# Designing a nanobody against HypA

The target is the hydrogenase maturation factor HypA from Hydrogenibacillus schlegelii.

Target sequence: MSHEVALMGDMLNLVAEDMQKRGLSKVKKLKLRVGTFSHSVPDALEMAFEIHKAMKAPILTEESTLEIEVEEARARCVICGHEYVPDHRVALCPNCGVPGGKLIAGDAIRILSYEGV

Starting nanobody, numbered sequentially along the chain: QVQLVESGGGSVQAGGSLRLSCAASGNISNVVAMGWFRQAPGKEREGVAALLTDGDFTYYADSVKGRFTVSLDNAKNTVYLQMNSLKPEDTALYYCAALAPVPRGYGGKPKLDVYWGQGTQVTVSA

Co-folded model of the target and the binder:
């Protein structure tokens, strides 16, 4: 919980900086892409957003909403180069059996966009 | 289900200090955050300082950073606001708040209940 609240705060600060450059003051909608291997769960990020709203974060209002798009993890085998969907961090390559391929997607949280006023 | 009792308000000259206390009771096991808000006459209620009850995260409004410190005594379920270097602009009715998740038996996005104290007046003279 505290990790997600701090991470949300950092993301809101980045949004606030961009909004200042555009002459915007309040967020209507914040859109995130959350990887399945990002070490954060969507429910925790949703709760973190609500905590920031309740604490009256400067760019948020009671009407501000969070939208989360989940990004499926993808890995590339370090031996044969096969790309696959791992079911956990130490998944076996389905082509050659080598464990622990390199993650190429789904390991991060990213701000996709926001709508501001 | 959560009761909050503030104390420690009063009158002080600019540059002075006050310490507010807020004792929480009732069904407090679900409280995830506690903090302080304030409302001056003719203005909207604003967040002042808050913390998570089981983490190290703290929040401070820009106008109070470096002057105010929020802290929690978990054994007493009491949140404090130490207010130093007070300015006339800090004059307001100060409210304690507690945030608790609403159970999500029906799906949907998470929601918070906000519980408020009665408020304690802080008046700072020039």
């Amino acid at each position: 919980m505290s990790h997600e609240v701090a991470l949300m705060g950092d993301m809101l600060n980045l949004v606030a900086e961009d909004m200042q450059k555009r002459g915007l003051s309040k967020v209507k909608k914040l859109k995130l892409r959350v990887g399945t291997f990002s070490h954060s769960v969507p429910d925790a990020l949703e709760m973190a957003f609500e905590i920031h709203k309740a604490m009256k974060a400067p760019i948020l209002t009671e009407e501000s909403t969070l939208e989360i798009e989940v990004e499926e993890a993808r890995a590339r085998c370090v031996i044969c180069g096969h790309e696959y969907v791992p079911d956990h961090r130490v998944a076996l390559c389905p082509n050659c059996g080598v464990p622990g391929g390199k993650l190429i997607a789904g390991d991060a949280i990213r701000i996709l966009s926001y709508e501001g006023v | 289900q959560v009761q909050l009792v503030e104390s420690g308000g009063g009158s002080v000259q600019a540059g002075g200090s006050l310490r507010l206390s807020c004792a929480a009771s009732g069904n407090i096991s679900n409280v995830v955050a506690m903090g302080w808000f304030r409302q001056a006459p003719g203005k909207e209620r604003e967040g002042v300082a808050a913390l998570l009850t089981d983490g190290d995260f703290t929040y401070y409004a820009d106008s109070v950073k470096g002057r105010f410190t929020v802290s929690l005594d978990n054994a007493k379920n009491t949140v404090y606001l130490q207010m130093n270097s007070l300015k006339p602009e800090d004059t307001a009715l100060y409210y304690c708040a507690a945030l608790a998740p609403v159970p999500r038996g029906y799906g949907g996005k998470p929601k918070l209940d906000v519980y408020w104290g009665q408020g304690t007046q802080v008046t700072v003279s020039a």

None of these binders has been made or tested, so all structures and binding effects are computed predictions.

## CDR contacts with the target's helices

The first design combines F57G, K109N and L112N, and is predicted to bind far worse than the start, which stays in place. Originally, the binder's F57 covers target V5 and A6, while L112 rests against target M47, E50 and I51. Binder K109 forms a salt bridge with target E46 and a hydrogen bond to the backbone of target L66. The variant cannot be placed reliably. Losing hydrophobic bulk and a charge together is a plausible cause, but no single change can be blamed.

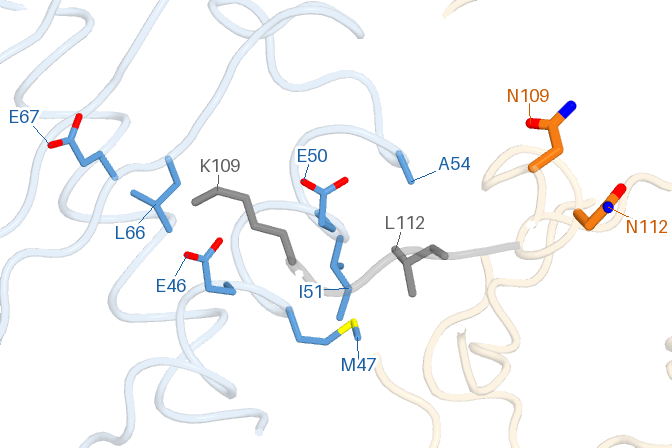
L112N and K109N, overlaid on the earlier pose near target E46, M47, E50, I51 and L66, with old side chains gray, new ones orange and target residues blue. These views use one predicted model apiece and draw its polar contacts as dashes; the description keeps to bonds found in a majority of the models.

In the presence of A33L, D56S and L99F, predicted binding appears enhanced, and all three are carried forward. In CDR1, A33 has no lasting contact, whereas leucine reaches target I51 and M55. In CDR2, S56 sits against target S2, which aspartate only grazed. In CDR3, F99 keeps the leucine's contact with target A54 but gives up I51. Binder F57 also picks up target M55. Fuller coverage of these nonpolar side chains probably helps, though the credit belongs to the combination.

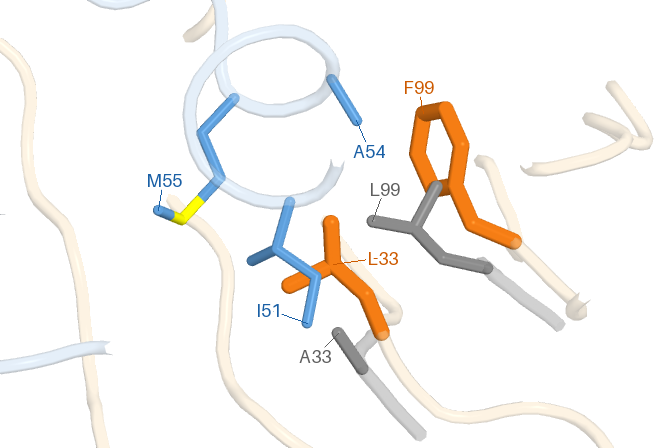
L99F and A33L beside target I51, A54 and M55.

In this binder, S56R makes little difference to predicted binding, so serine stays. Both residues touch target S2, and the extra length and charge find no new partner.

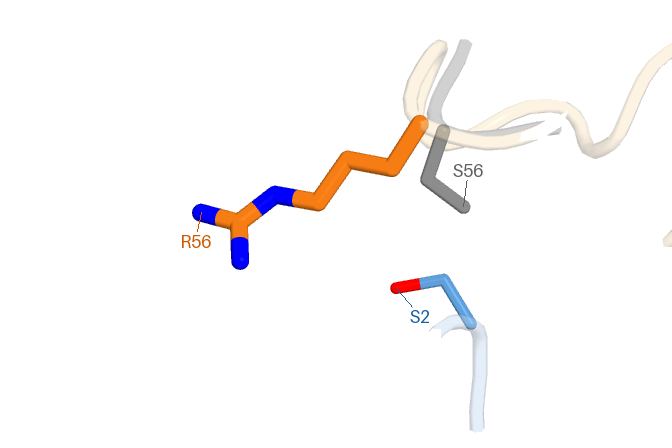
S56R beside target S2.

With F99Y, the predicted affinity falls, and phenylalanine is kept. Tyrosine still lies against target A54 and even adds a hydrogen bond to its backbone. That bond may not repay the cost of taking a hydroxyl out of water.

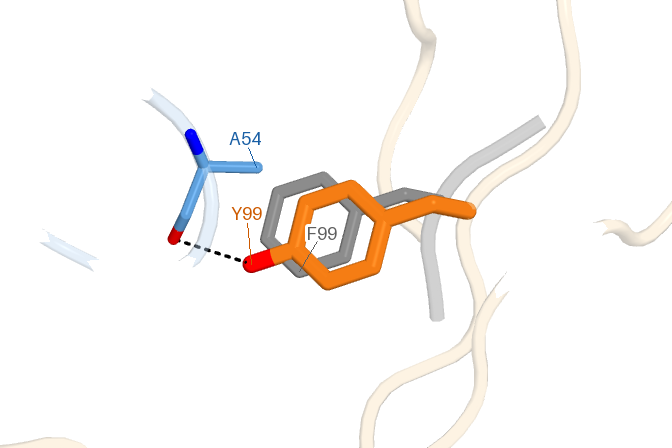
F99Y beside target A54.

In silico, the affinity of a design with L33I, S56G and P110K declines relative to the best design so far, and it is dropped. Binder I33 keeps target I51 but loses M55, and G56 only brushes target S2. In CDR3, K110 touches target D43 and M47, where proline touched E46 and M47. Elsewhere, binder L52 loses target I51, F57 loses target M55, and R104 loses its salt bridge to target D43. A lysine near acidic residues sounds attractive, but this combination appears to disturb more than it adds.

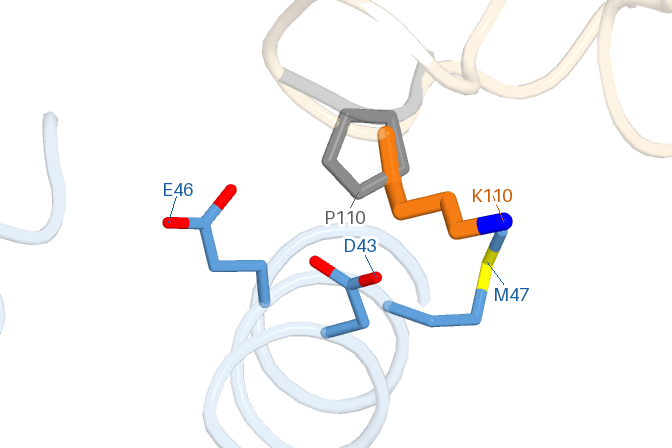
P110K near target D43, E46 and M47.

Combining L33Y, F57L and L112V is a probable severe impairment of predicted binding, and none is retained. Beforehand, binder L33 meets target I51 and M55, F57 spans target V5, A6, H52 and M55, and L112 meets target M47, E50 and I51. Afterward, no dependable binding mode emerges. The new residues are still largely hydrophobic, which suggests that size and shape matter too.

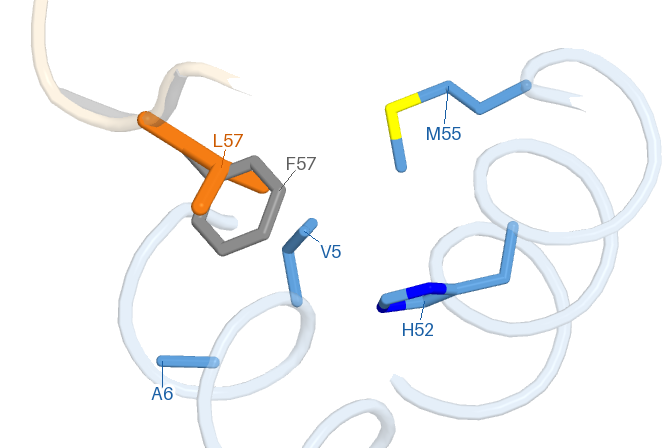
F57L, overlaid on the earlier pose near target V5, A6, H52 and M55.

## Around target M47 and I51, and the CDR3 periphery

Set against the best design so far, V32I comes out better in the prediction and is adopted. Valine at this CDR1 position makes no consistent contact, but isoleucine reaches target I51, so one extra carbon seems to close a gap. Binder L52 loses target V5 and I51 in this model, although its I51 contact returns in later ones.

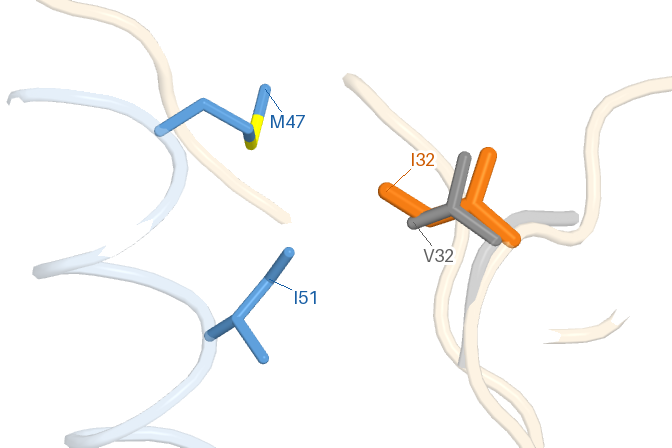
V32I near target M47 and I51.

With V114D present, modelled binding appears enhanced again, and the aspartate is carried forward. Neither residue at this CDR3 position touches the target consistently, so the contacts do not explain the gain.

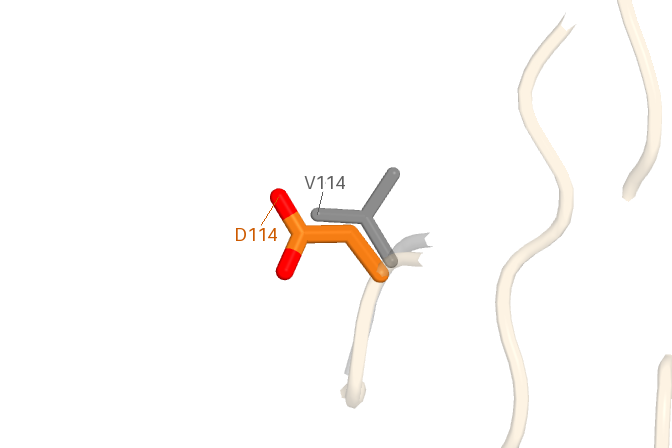
V114D, with no target residue close enough to show.

In this binder, P101V reduces predicted binding, so proline stays. Both residues contact target M47, and binder I32 gains that contact as well. Since no contact is lost, one possibility is that proline's rigid ring helps hold CDR3 in shape.

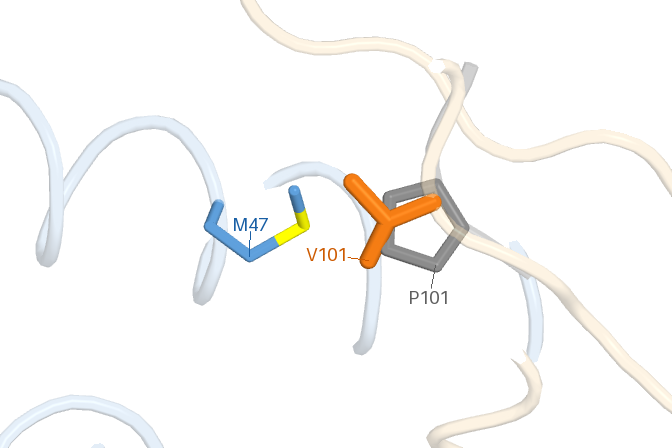
P101V beside target M47.

## The CDR2 face

With L52A, F57G and Y59Q, the computed affinity falls steeply, and the design is discarded. Binder position 52 loses target I51, and position 57 loses target V5, A6 and M55. Q59 still reaches target M55, as the tyrosine did. Binder I32 also loses target I51, and framework R45 loses target K56. Stripping so much nonpolar surface from CDR2 likely leaves the target's helices poorly covered.

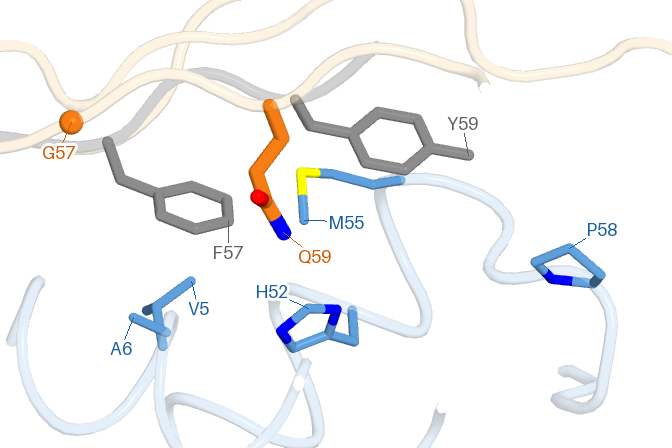
F57G and Y59Q near target V5, A6, H52, M55 and P58.

## CDR3 and its neighbors

In silico, the G108S variant's affinity is on par with the best design so far, and glycine remains. Neither residue engages the target consistently, and CDR3 seems to tolerate a small side chain here.

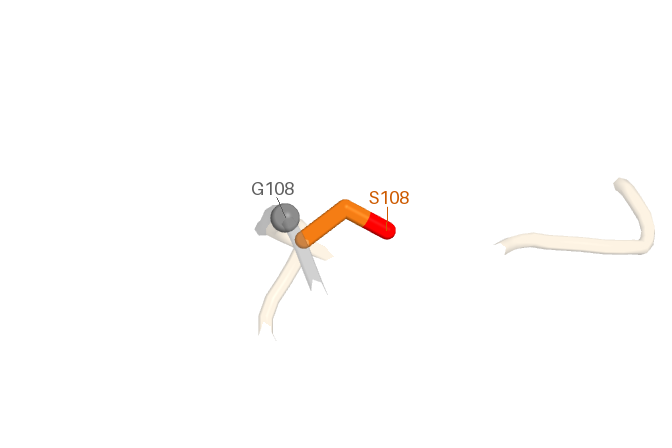
G108S, with no target residue in range.

L112W is a probable major setback for predicted binding, and leucine is retained. Leucine fits against target M47, E50 and I51, whereas the tryptophan variant has no convincing placement. The large ring may simply not fit. Asparagine and valine here also belonged to much weaker predictions, so leucine's size and shape look well suited, although only tryptophan is tried alone.

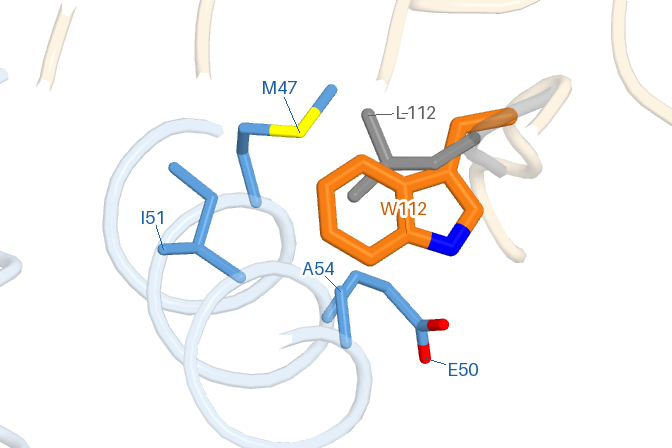
L112W, overlaid on the earlier pose near target M47, E50, I51 and A54.

Compared with the best design so far, I32F is predicted to be worse and is not kept. The ring retains target I51 and adds M47, but binder P101 loses target M47, L112 loses target I51, and R45 loses target K56. Isoleucine beats both valine and phenylalanine, which suggests a space that rewards a little more bulk until it crowds the neighbors.

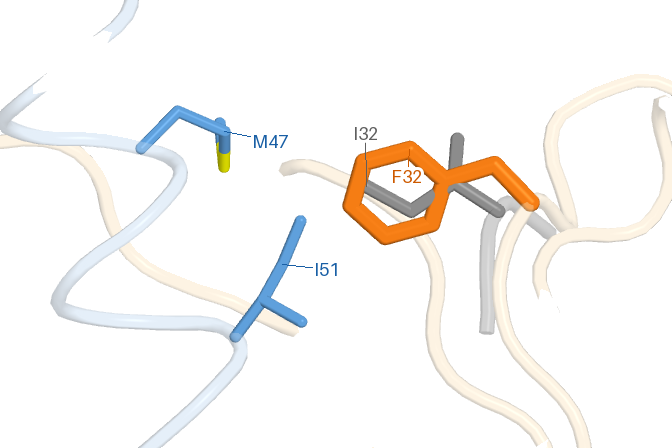
I32F beside target M47 and I51.

In the presence of G105R, predicted binding appears unaffected, so glycine stays. Like glycine, the arginine makes no lasting contact, despite following binder R104, which pairs with target D43.

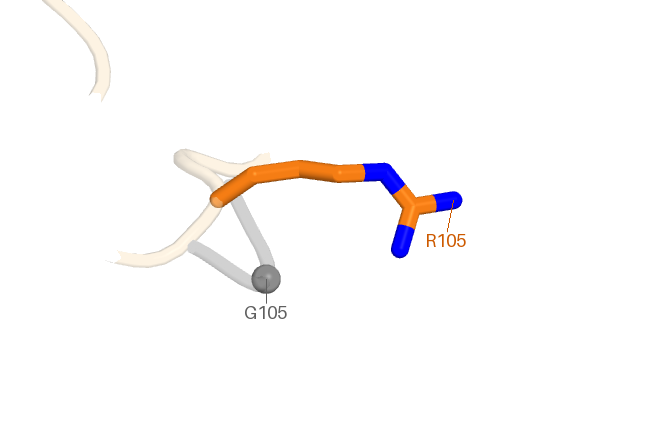
G105R, with no target residue near enough to draw.

Together, L33F, L52K and P110I sharply reduce predicted binding and are set aside. Before the changes, binder L33 touches target I51 and M55, L52 touches target I51, and P110 touches target E46 and M47. The variant yields no trustworthy complex. A bulkier ring, a charge beside a nonpolar patch and the loss of a proline could each contribute.

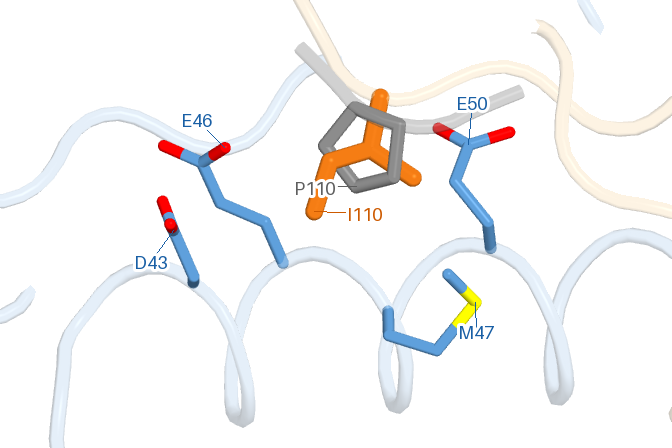
P110I near target D43, E46, M47 and E50.

With S56V, F99L and G105T, the predicted affinity drops a long way, and these changes are rejected too. Binder V56 only skims target S2, as serine does in this comparison, and position 105 stays out of contact. L99 hardly reaches target A54, which phenylalanine covered. Binder L33 loses target I51, and framework F37 and R45 lose target K56, while I32 gains target M47 and L52 gains target M1. The interface seems to shift, perhaps for want of the ring at 99, but that change is not isolated.

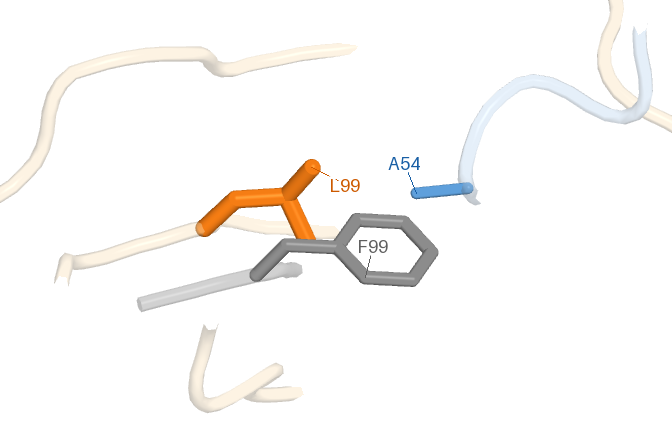
F99L beside target A54.

## The whole interface

The best design overall carries V32I, A33L, D56S, L99F and V114D. It is predicted to bind far better than the start, with moderate confidence in the modelled interface.

Final sequence: QVQLVESGGGSVQAGGSLRLSCAASGNISNVILMGWFRQAPGKEREGVAALLTDGSFTYYADSVKGRFTVSLDNAKNTVYLQMNSLKPEDTALYYCAAFAPVPRGYGGKPKLDDYWGQGTQVTVSA

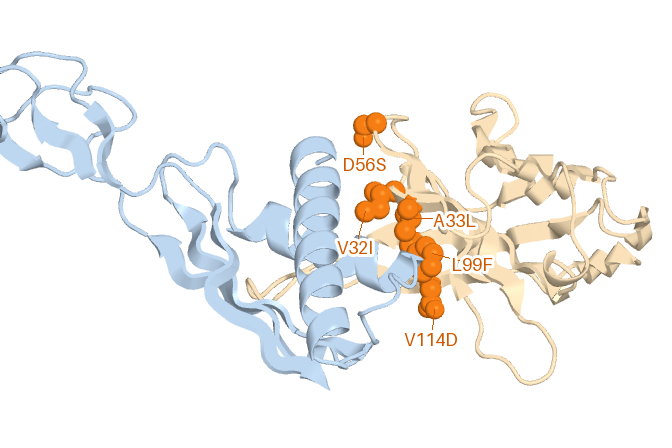
The whole final complex, with the target pale blue, the binder pale orange and side chains that differ from the start as orange spheres.

The predictions favor closely fitted hydrophobic side chains over the target's helical M47, I51, A54 and M55. On the binder, that means medium aliphatic residues at I32, L33, L52 and L112, phenylalanine at 99 against target A54, and prolines at 101 and 110 beside target M47. Binder F57 extends the cover to target V5 and A6, while F37, A50 and Y59 surround target M55, and F37 and R45 meet target K56. The evidence is most direct for positions 32, 99, 101 and 112, each of which is changed alone.

At the acidic edge, the favored designs keep binder R104 and K109 paired with target D43 and E46. Aspartate is preferred to valine at binder position 114 for reasons the contacts leave open, and positions 56, 105 and 108 tolerate the single changes tried. The predictions argue against aromatic rings at 32 or 112, tyrosine at 99, valine at 101, and combinations that strip the large hydrophobic side chains from CDR2.